User: The target is an ABC transporter ATP-binding protein, possibly just one domain of it, and the binder is an 87-residue minibinder. Where do they meet?

Target: MSDISIQARGLKKSYNIGSDDIEVLHGIDLDIRSGEFVSIMGQSGSGKTTLMNLIGMLDRPSSGRIVINGIDVTGRPQKKLVEHRRRTVGFVFQQFHLIHSLTAYENVALPLVFAGEKEQRKIVEALERVDLSHRHGHKPSELSGGEQQRVAIARALVMRPDVLLADEPTGALDKETGEMIISLLRTLKEEMTVVMVTHNHDLAAMSDRIINLEDGKLKE

Starting binder: QKEKEEKFLEILKEFLKKLGAEDLADDVVKHVKNVFKWVKEFSKNLTPEDYEQIFILTLDFVAIKFGLPAKYSKAFEEAKKEIKKIF

Here is the predicted structure of the unmutated complex.
């Protein structure tokens, strides 16, 4: 039986903007199993980034409940979540954010460097997983956009997360290159849970399951 | 370069103070210094773009590691602008 990696129940999120509270998520019920590749699809303003931030423990819901890897994180102080978040979640963004003076190897090492850890094997394995071992010594200026995104993915993998959250991971790429990146993300489901946020239906169709988010509510 | 790093760290500390996370400042600075040490082992001349990317990555890393809520995203954008002014 597959375990539930992410569980949300009645999840609401509001923001205070000016004199008004704006409710962005209106009660989300969601289960994502370990080893699934799931797409959360929606237009700009649908709440998909807000939902991803709640799932990534980067923000707290206004009401409702979230359980990540069997741990209820809903009301816990952020300082008690530090190790759980560190070990559980990796992020991939639309912008690559590579340090241009560093090689691919040196960029992939950054999460380990932030943590003060010395694990060269993790760096090599992460590069192998994204098929960039032969490019490990190249700087970003020597890499295609697709190769730069593979470096960013490897960087997200180096801490060996249980959940990979990808926010519009192909938004800076042409269609063919983007499809190759999504295919790579799909191969990662054998080792982790992958959640992608996108507005592109063709790319979302490459995942195991599409969850439609419209105006802060899940649609079928 | 050392002067720019000190200015970077000052901006980062002010950012953390604005978020009500001043108690995390020493830990955050320690981790950022690890990044500066790493980069300097491989590059003697950091460009303004390198510092900008280090700051962006630092804010993303801080948000992930320390759980700073997304509701402070305006403060993130303001801090990014201040980093650009160093250069």
């Amino acid at each position: 039986m597959s375990d539930i990696s992410i569980q949300a129940r009645g999840l609401k999120k509001s923001y205070n903007i000016g004199s008004d509270d704006i409710e962005v998520l209106h009660g989300i019920d969601l289960d994502i199993r370990s080893g699934e590749f799931v797409s959360i699809m929606g237009q700009s303003g649908s709440g998909k980034t807000t939902l991803m931030n709640l799932i990534g423990m980067l923000d707290r819901p206004s009401s409702g409940r979230i359980v990540i890897n069997g741990i209820d994180v809903t009301g816990r102080p952020q300082k008690k979540l530090v190790e759980h978040r560190r070990r559980t979640v990796g992020f991939v963004f639309q912008q690559f954010h590579l340090i241009h003076s560093l090689t691919a190897y040196e960029n992939v090492a950054l999460p380990l460097v932030f943590a003060g850890e010395k694990e060269q094997r993790k760096i090599v394995e992460a590069l192998e997983r994204v098929d960039l071992s032969h490019r490990h010594g190249h700087k970003p200026s020597e890499l295609s956009g697709g190769e730069q995104q593979r470096v960013a993915i490897a960087r997200a993998l180096v801490m060996r997360p249980d959940v990979l959250l990808a926010d519009e991971p192909t938004g800076a790429l042409d269609k063919e290159t983007g499809e190759m990146i999504i295919s790579l993300l799909r191969t990662l489901k054998e080792e982790m849970t992958v959640v992608m946020v996108t507005h592109n239906h063709d790319l979302a169709a490459m995942s195991d399951r599409i969850i439609n988010l419209e105006d802060g509510k899940l649609k079928e | 370069q050392k002067e720019k790093e000190e200015k970077f760290l000052e901006i980062l500390k002010e950012f953390l103070k604005k978020l009500g996370a001043e108690d995390l400042a020493d830990d955050v600075v320690k981790h950022v210094k690890n990044v500066f040490k790493w980069v300097k082992e491989f590059s003697k001349n950091l460009t303004p773009e390198d510092y900008e990317q280090i700051f962006i990555l630092t804010l993303d890393f801080v948000a992930i590691k320390f759980g700073l809520p997304a509701k402070y995203s305006k403060a993130f954008e303001e801090a990014k602008k201040e980093i650009k002014k160093i250069f």

Model: The site spans target helices, strands and loops. It includes nonpolar residues such as L58, F91, I99, L110 and F114, alongside polar R85, R86, H97 and S101. The binder faces it mainly with its second and third helices. All structures and binding effects here, however plausible, are computed rather than measured.

User: What do V39E and G67S do to the starting binder?

Model: The pair is computed to be neutral, so the start remains the best design so far. In helix 2, binder V39 rests against target L102, whereas glutamate finds no lasting partner. Loop position 67 only skims the target with either residue. The pose shifts, and binder W38 loses its hydrogen bond to the target E106 backbone while binder H31 gains one to target R86. Such trades may cancel out.

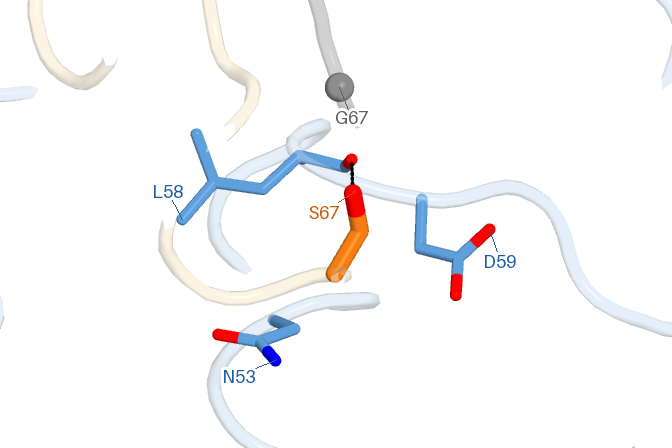
G67S near target N53, L58 and D59, with the old binder laid onto the new pose, the old side chain gray, the new one orange and target residues blue. Only one of the repeated predictions is pictured each time, with dashes for its possible hydrogen bonds; only those that persist from model to model count as bonds in the text.

User: How about D50A, Q53E and G67D?

Model: This variant is computed to be strongly unfavorable and is dropped. It has no reliable placement on the target, so only the old contacts offer clues. In helix 3, binder D50 hydrogen-bonds to target H100 and S101, and binder Q53 to target H97. Alanine cannot make side-chain hydrogen bonds, and the other mutations add acids at 53 and the peripheral 67. Disrupting the polar contacts is a plausible cause, but no single mutation can be blamed.

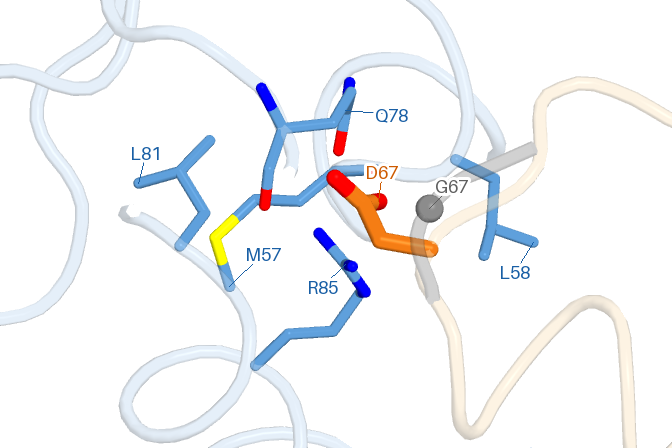
G67D, with the variant laid onto the earlier design's pose, near target M57, L58, Q78 and R85.

User: And F42Y, F61N and L68I?

Model: Together they are computed to be neutral and are not kept. In helix 2, binder Y42 retains the phenylalanine's contact with target E106 but loses L102. In helix 3, binder N61 still meets target F114, adds P111, and hydrogen-bonds through its backbone to R86. Loop position 68 stays marginal. The pose shifts here too, obscuring each mutation's effect.

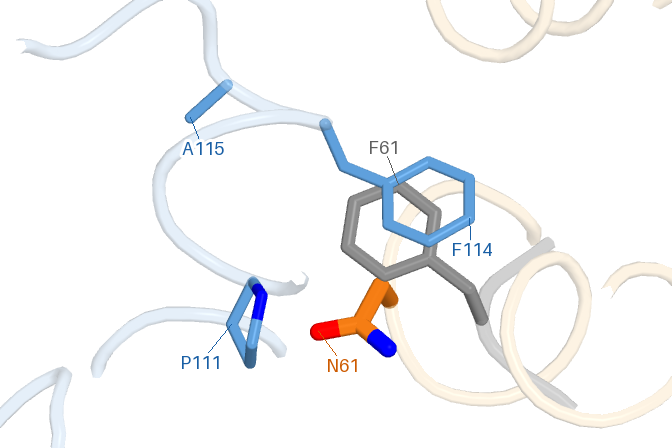
F61N beside target P111, F114 and A115.

User: What happens with W38Y?

Model: W38Y is computed to be favorable, and this variant becomes the best design so far. The binder's tryptophan in helix 2 lies against target E106, A109 and V113 and hydrogen-bonds to the E106 backbone. Tyrosine keeps touching E106 and V113 and trades A109 for L110, though the hydrogen bond is not seen in this model. The smaller ring may fit better against this largely nonpolar stretch of helix.

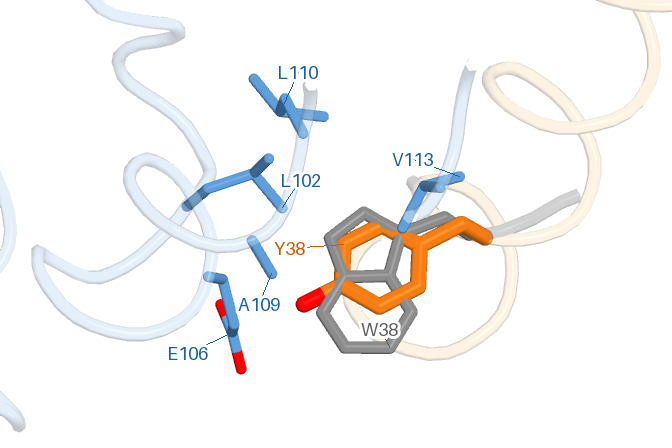
W38Y among target L102, E106, A109, L110 and V113.

User: With Y38 in place, what does F61E do?

Model: It is computed to be unfavorable, so F61 stays. The binder's ring now covers target L110, P111 and F114. Glutamate keeps only F114 of these and forms a salt bridge with target R86. The ion pair apparently does not repay the cost of putting a charge beside a nonpolar patch, where the uncharged asparagine was tolerated alongside other mutations.

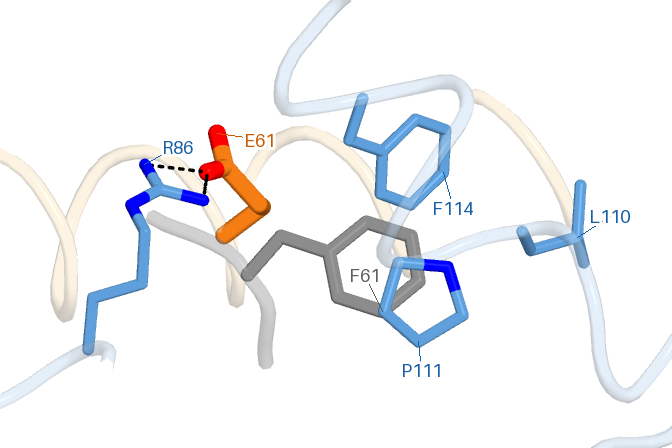
F61E near target R86, L110, P111 and F114.

User: What about Y38E with F42L?

Model: The combination is computed to be unfavorable and is set aside. Binder E38 touches only target V113, giving up E106 and L110, and binder L42 just brushes the L102 and E106 that phenylalanine rested on. Binder V39 also loses target L102. Removing both rings probably leaves this surface poorly covered, and E38 may be repelled by target E106.

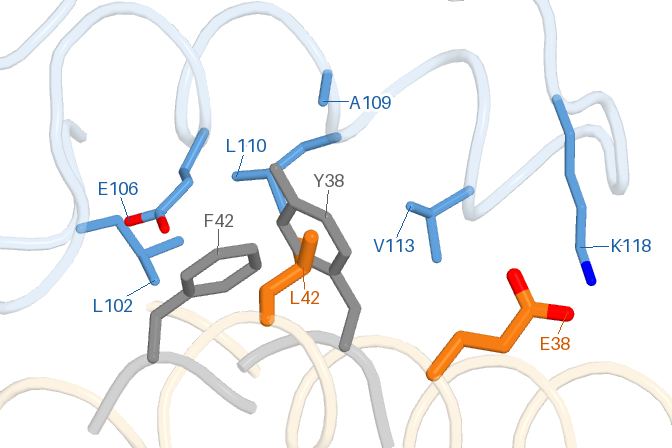
Y38E and F42L facing target L102, E106, L110 and V113.

User: How do N34M, E49S and I64Q fare?

Model: This set is also computed to be unfavorable and is not adopted. Binder N34 sits against target V113, which methionine only grazes. Position 49 has no stable partner before or after. In helix 3, binder I64 touches target R85 and F91 and hydrogen-bonds to R85 through its backbone, while glutamine instead bonds to the target V89 backbone. A polar group may suit this greasy spot poorly, though its effect is not isolated.

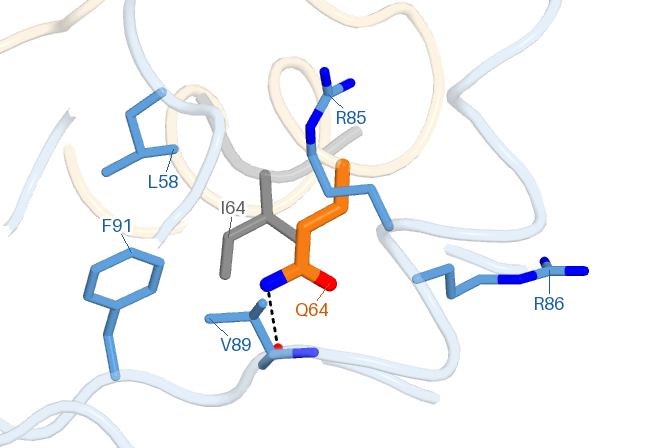
I64Q among target L58, R85, V89 and F91.

User: What comes of D60Q and A63R?

Model: These helix 3 mutations are computed to be favorable, and both join Y38 in the best design so far. Binder Q60 keeps the aspartate's contact with target F93 without placing a charge beside the ring. Binder R63 preserves the alanine's contact with target L58 and reaches far enough to hydrogen-bond with target N53. Binder V62 also picks up target F114. Either mutation, or both, could account for the gain.

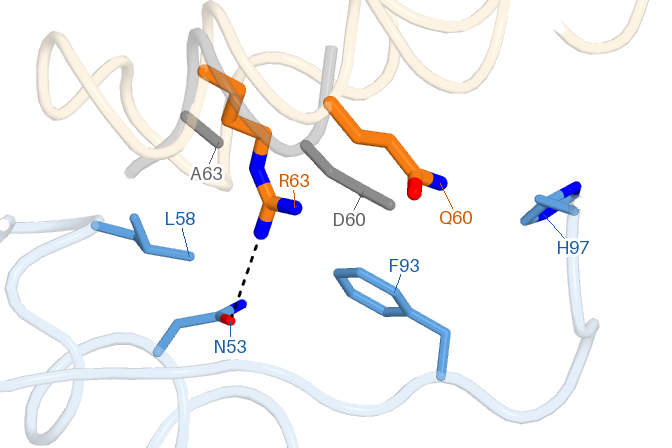
A63R and D60Q near target N53, L58, F93 and H97.

User: And Y38G with F66L?

Model: The effect is computed to be very unfavorable, and the variant, which has no dependable pose, is discarded. In the best design so far, binder Y38 hydrogen-bonds to the target E106 backbone and covers L110 and V113. Glycine removes that side chain and tends to weaken helices. Binder F66 bonds to target R85 through its backbone, which leucine could also do. That makes Y38G the likelier cause, though this is an inference.

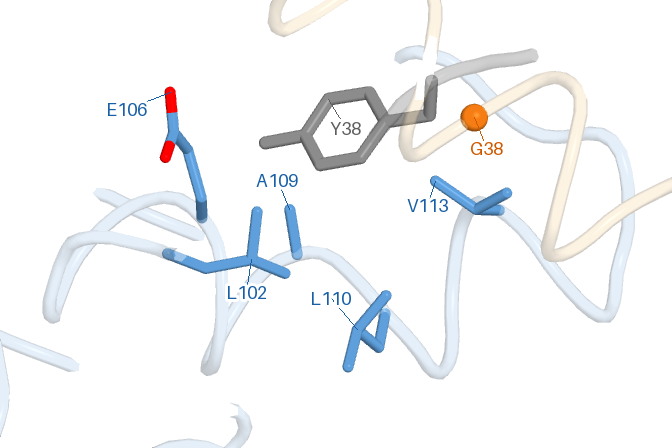
Y38G opposite target E106, A109, L110 and V113.

User: What do S43Y, L57K and L68F do?

Model: They are computed to be strongly unfavorable and are left behind, with no trustworthy pose to inspect. Binder loop residues S43 and L68 only skirt target S101 and L58, respectively, whereas L57 in helix 3 nestles against target H97, I99 and R155. Lysine there could bury a positive charge near an arginine, although the bulky new rings might also interfere.

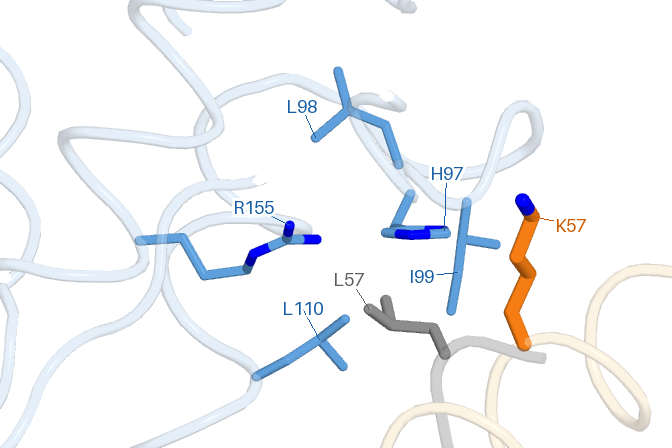
L57K near target H97, I99, L110 and R155.

User: How about Y38E, L46F and K65E?

Model: This trio is computed to be markedly unfavorable, so the best design so far stands. Binder E38 again keeps only target V113, losing L110 and the hydrogen bond to E106. Binder F46, in a loop, settles against target S101 and L102, where leucine hardly reached. Binder E65 forms a salt bridge with target R86, replacing the lysine's F114 contact and backbone bond to R85. The new contacts do not rescue the variant, consistent with a need for the ring at 38.

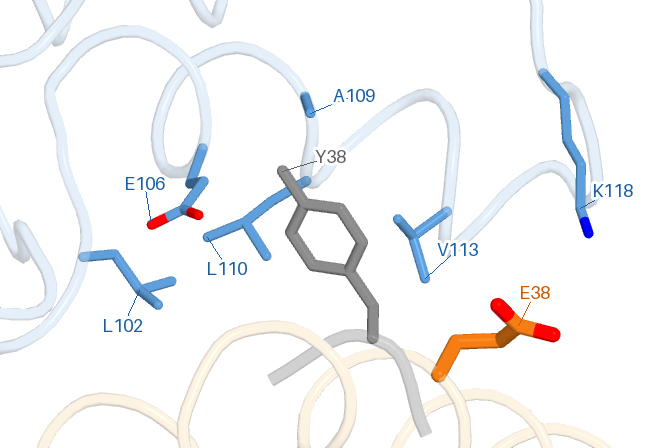
Y38E near target E106, L110, V113 and K118.

User: What about Q53N, I64L and F66Y?

Model: The group is computed to be favorable, and all three enter the best design so far. Binder N53 keeps the glutamine's hydrogen bond to target H97 and adds one to the L98 backbone. Binder L64 trades target F91 for L58 and V89 while keeping its backbone bond to R85. Binder Y66 loses its own bond to R85 and only skims the target. Elsewhere, binder L57 and T58 gain target F114, and Q60 gains F91, although binder H31 and D50 lose some contact. Small changes of shape may seat helix 3 better, but the credit cannot be divided.

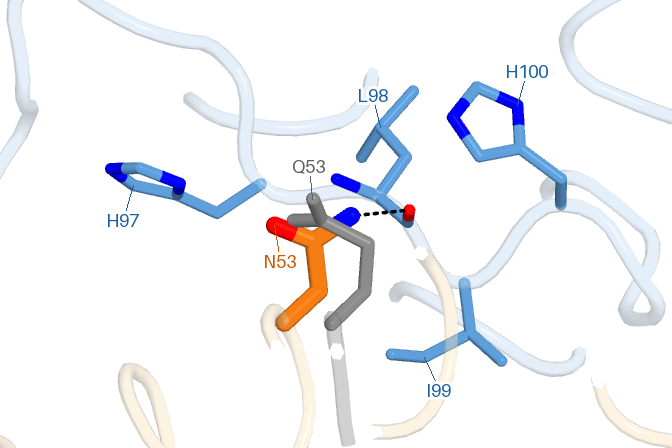
Q53N beside target H97, L98, I99 and H100.

User: What is the effect of F61H, K65H and A70P?

Model: It is computed to be unfavorable, and none is retained. Binder H61 meets target F114, as phenylalanine does. Binder H65 leans on target V82 and R86 but loses the backbone bond to R85, and loop residue P70 makes only glancing contact where alanine had nothing steady. Binder H31 also loses its bond to the target F114 backbone. The missing hydrogen bonds may contribute.

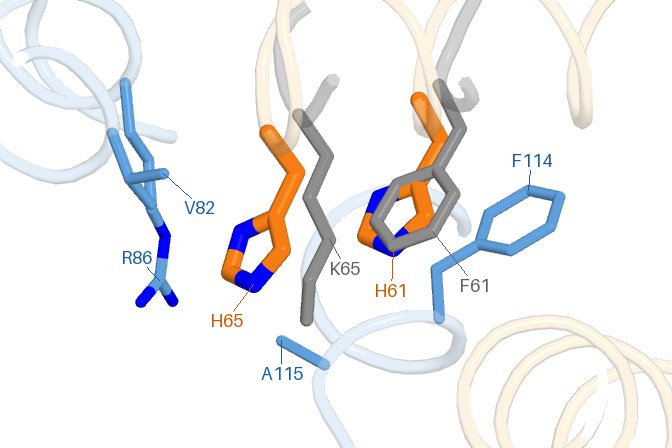
K65H and F61H near target V82, R86 and F114.

User: And H31D, F61H and P69K?

Model: This variant is computed to be neutral and does not replace the best design so far. In helix 2, binder D31 gives up the histidine's bond to the target F114 backbone, while binder H61 still touches F114. Loop position 69 goes from faint contact to no persistent partner. Binder R63 gains a backbone bond to target R85, which may offset the loss.

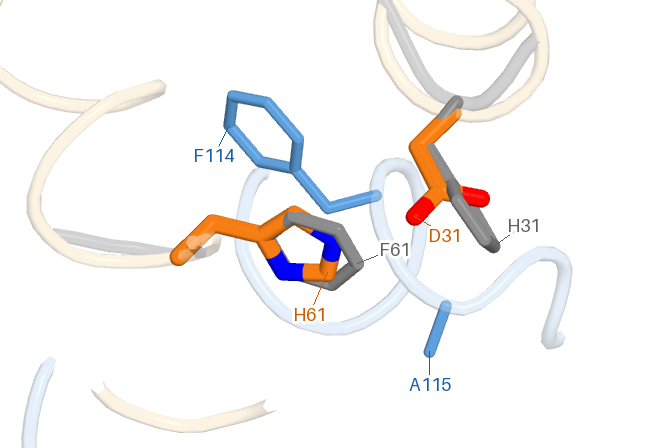
F61H and H31D beside target F114 and A115.

User: What does F61H do alone?

Model: By itself it is computed to be unfavorable, so phenylalanine remains. Both binder rings touch target F114, and the contacts do not explain the difference. Histidine is more polar and may cost more to bury. If so, the accompanying mutations compensated in the previous variant.

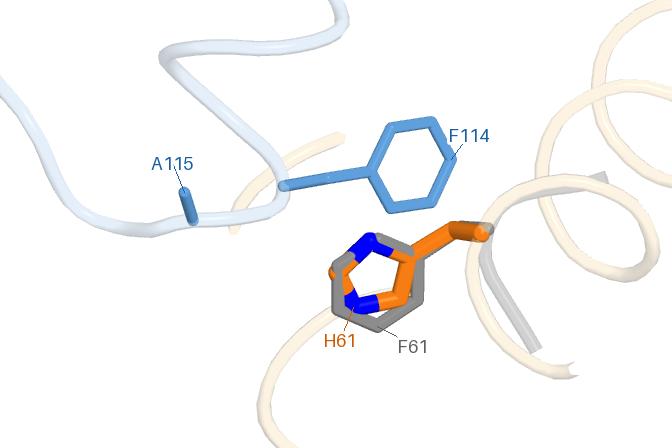
F61H next to target F114 and A115.

User: How do N53G, Q60M and K65Y turn out?

Model: They are computed to be unfavorable and are not carried forward. Binder G53 loses the hydrogen bonds to target H97 and L98, and binder M60 keeps target F93 but loses F91. Binder Y65 retains the backbone bond to target R85 and adds contact with R86 and F114, while binder L57 and T58 lose F114. The losses along helix 3 seem to outweigh the additions.

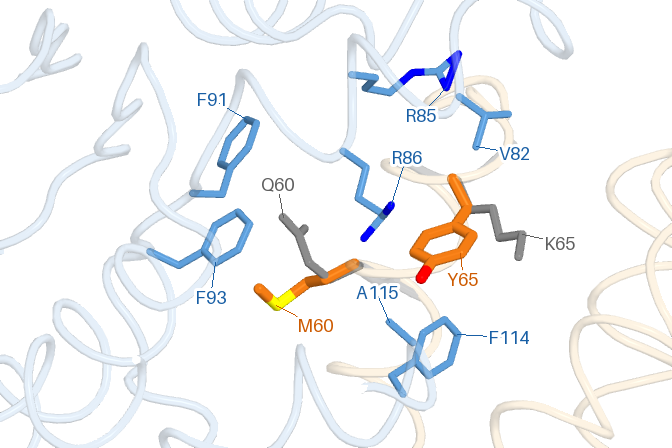
K65Y and Q60M near target R85, R86, F91, F93 and F114.

User: Which design is best overall, and what does this target want from a binder?

Model: The best carries W38Y, Q53N, D60Q, A63R, I64L and F66Y. It is computed to be much more favorable than the start, with a confidently predicted interface.

Final binder: QKEKEEKFLEILKEFLKKLGAEDLADDVVKHVKNVFKYVKEFSKNLTPEDYENIFILTLQFVRLKYGLPAKYSKAFEEAKKEIKKIF

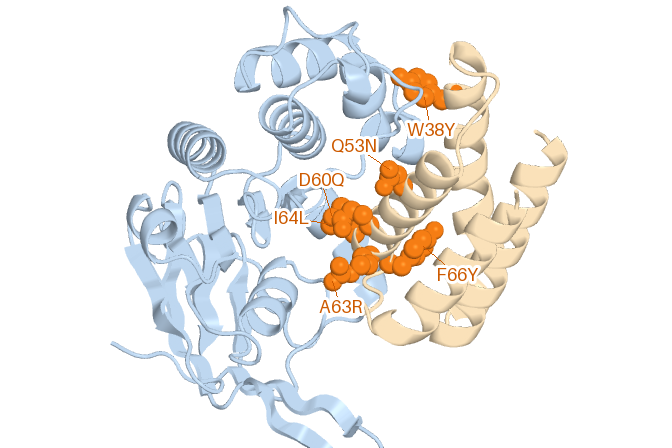
The whole final complex, with the target pale blue, the binder pale orange and the side chains that differ from the start as orange spheres.

The predictions favor nonpolar coverage supported by well-placed hydrogen bonds. On binder helix 2, they favor tyrosine at 38 against target E106, L110 and V113, with F42 covering target L102. On helix 3, they favor leucine at 57 and phenylalanine at 61 against target F114, and leucine at 64 against target L58 and V89.

The favored polar residues are binder D50 and N53 along the target loop from H97 to S101, a neutral Q60 beside target F91 and F93, and a long R63 reaching target N53. The backbones of binder L64 and K65 bond to target R85.

The predictions argue against removing the ring at 38, placing glutamate or histidine alone at 61, stripping the polar side chains from 50 and 53, and introducing lysine at 57 or glutamine at 64. Salt bridges to target R86 bring no predicted gain in the variants that form them. Only the preferences at 38 and 61 are backed by single mutations, so the rest are less certain.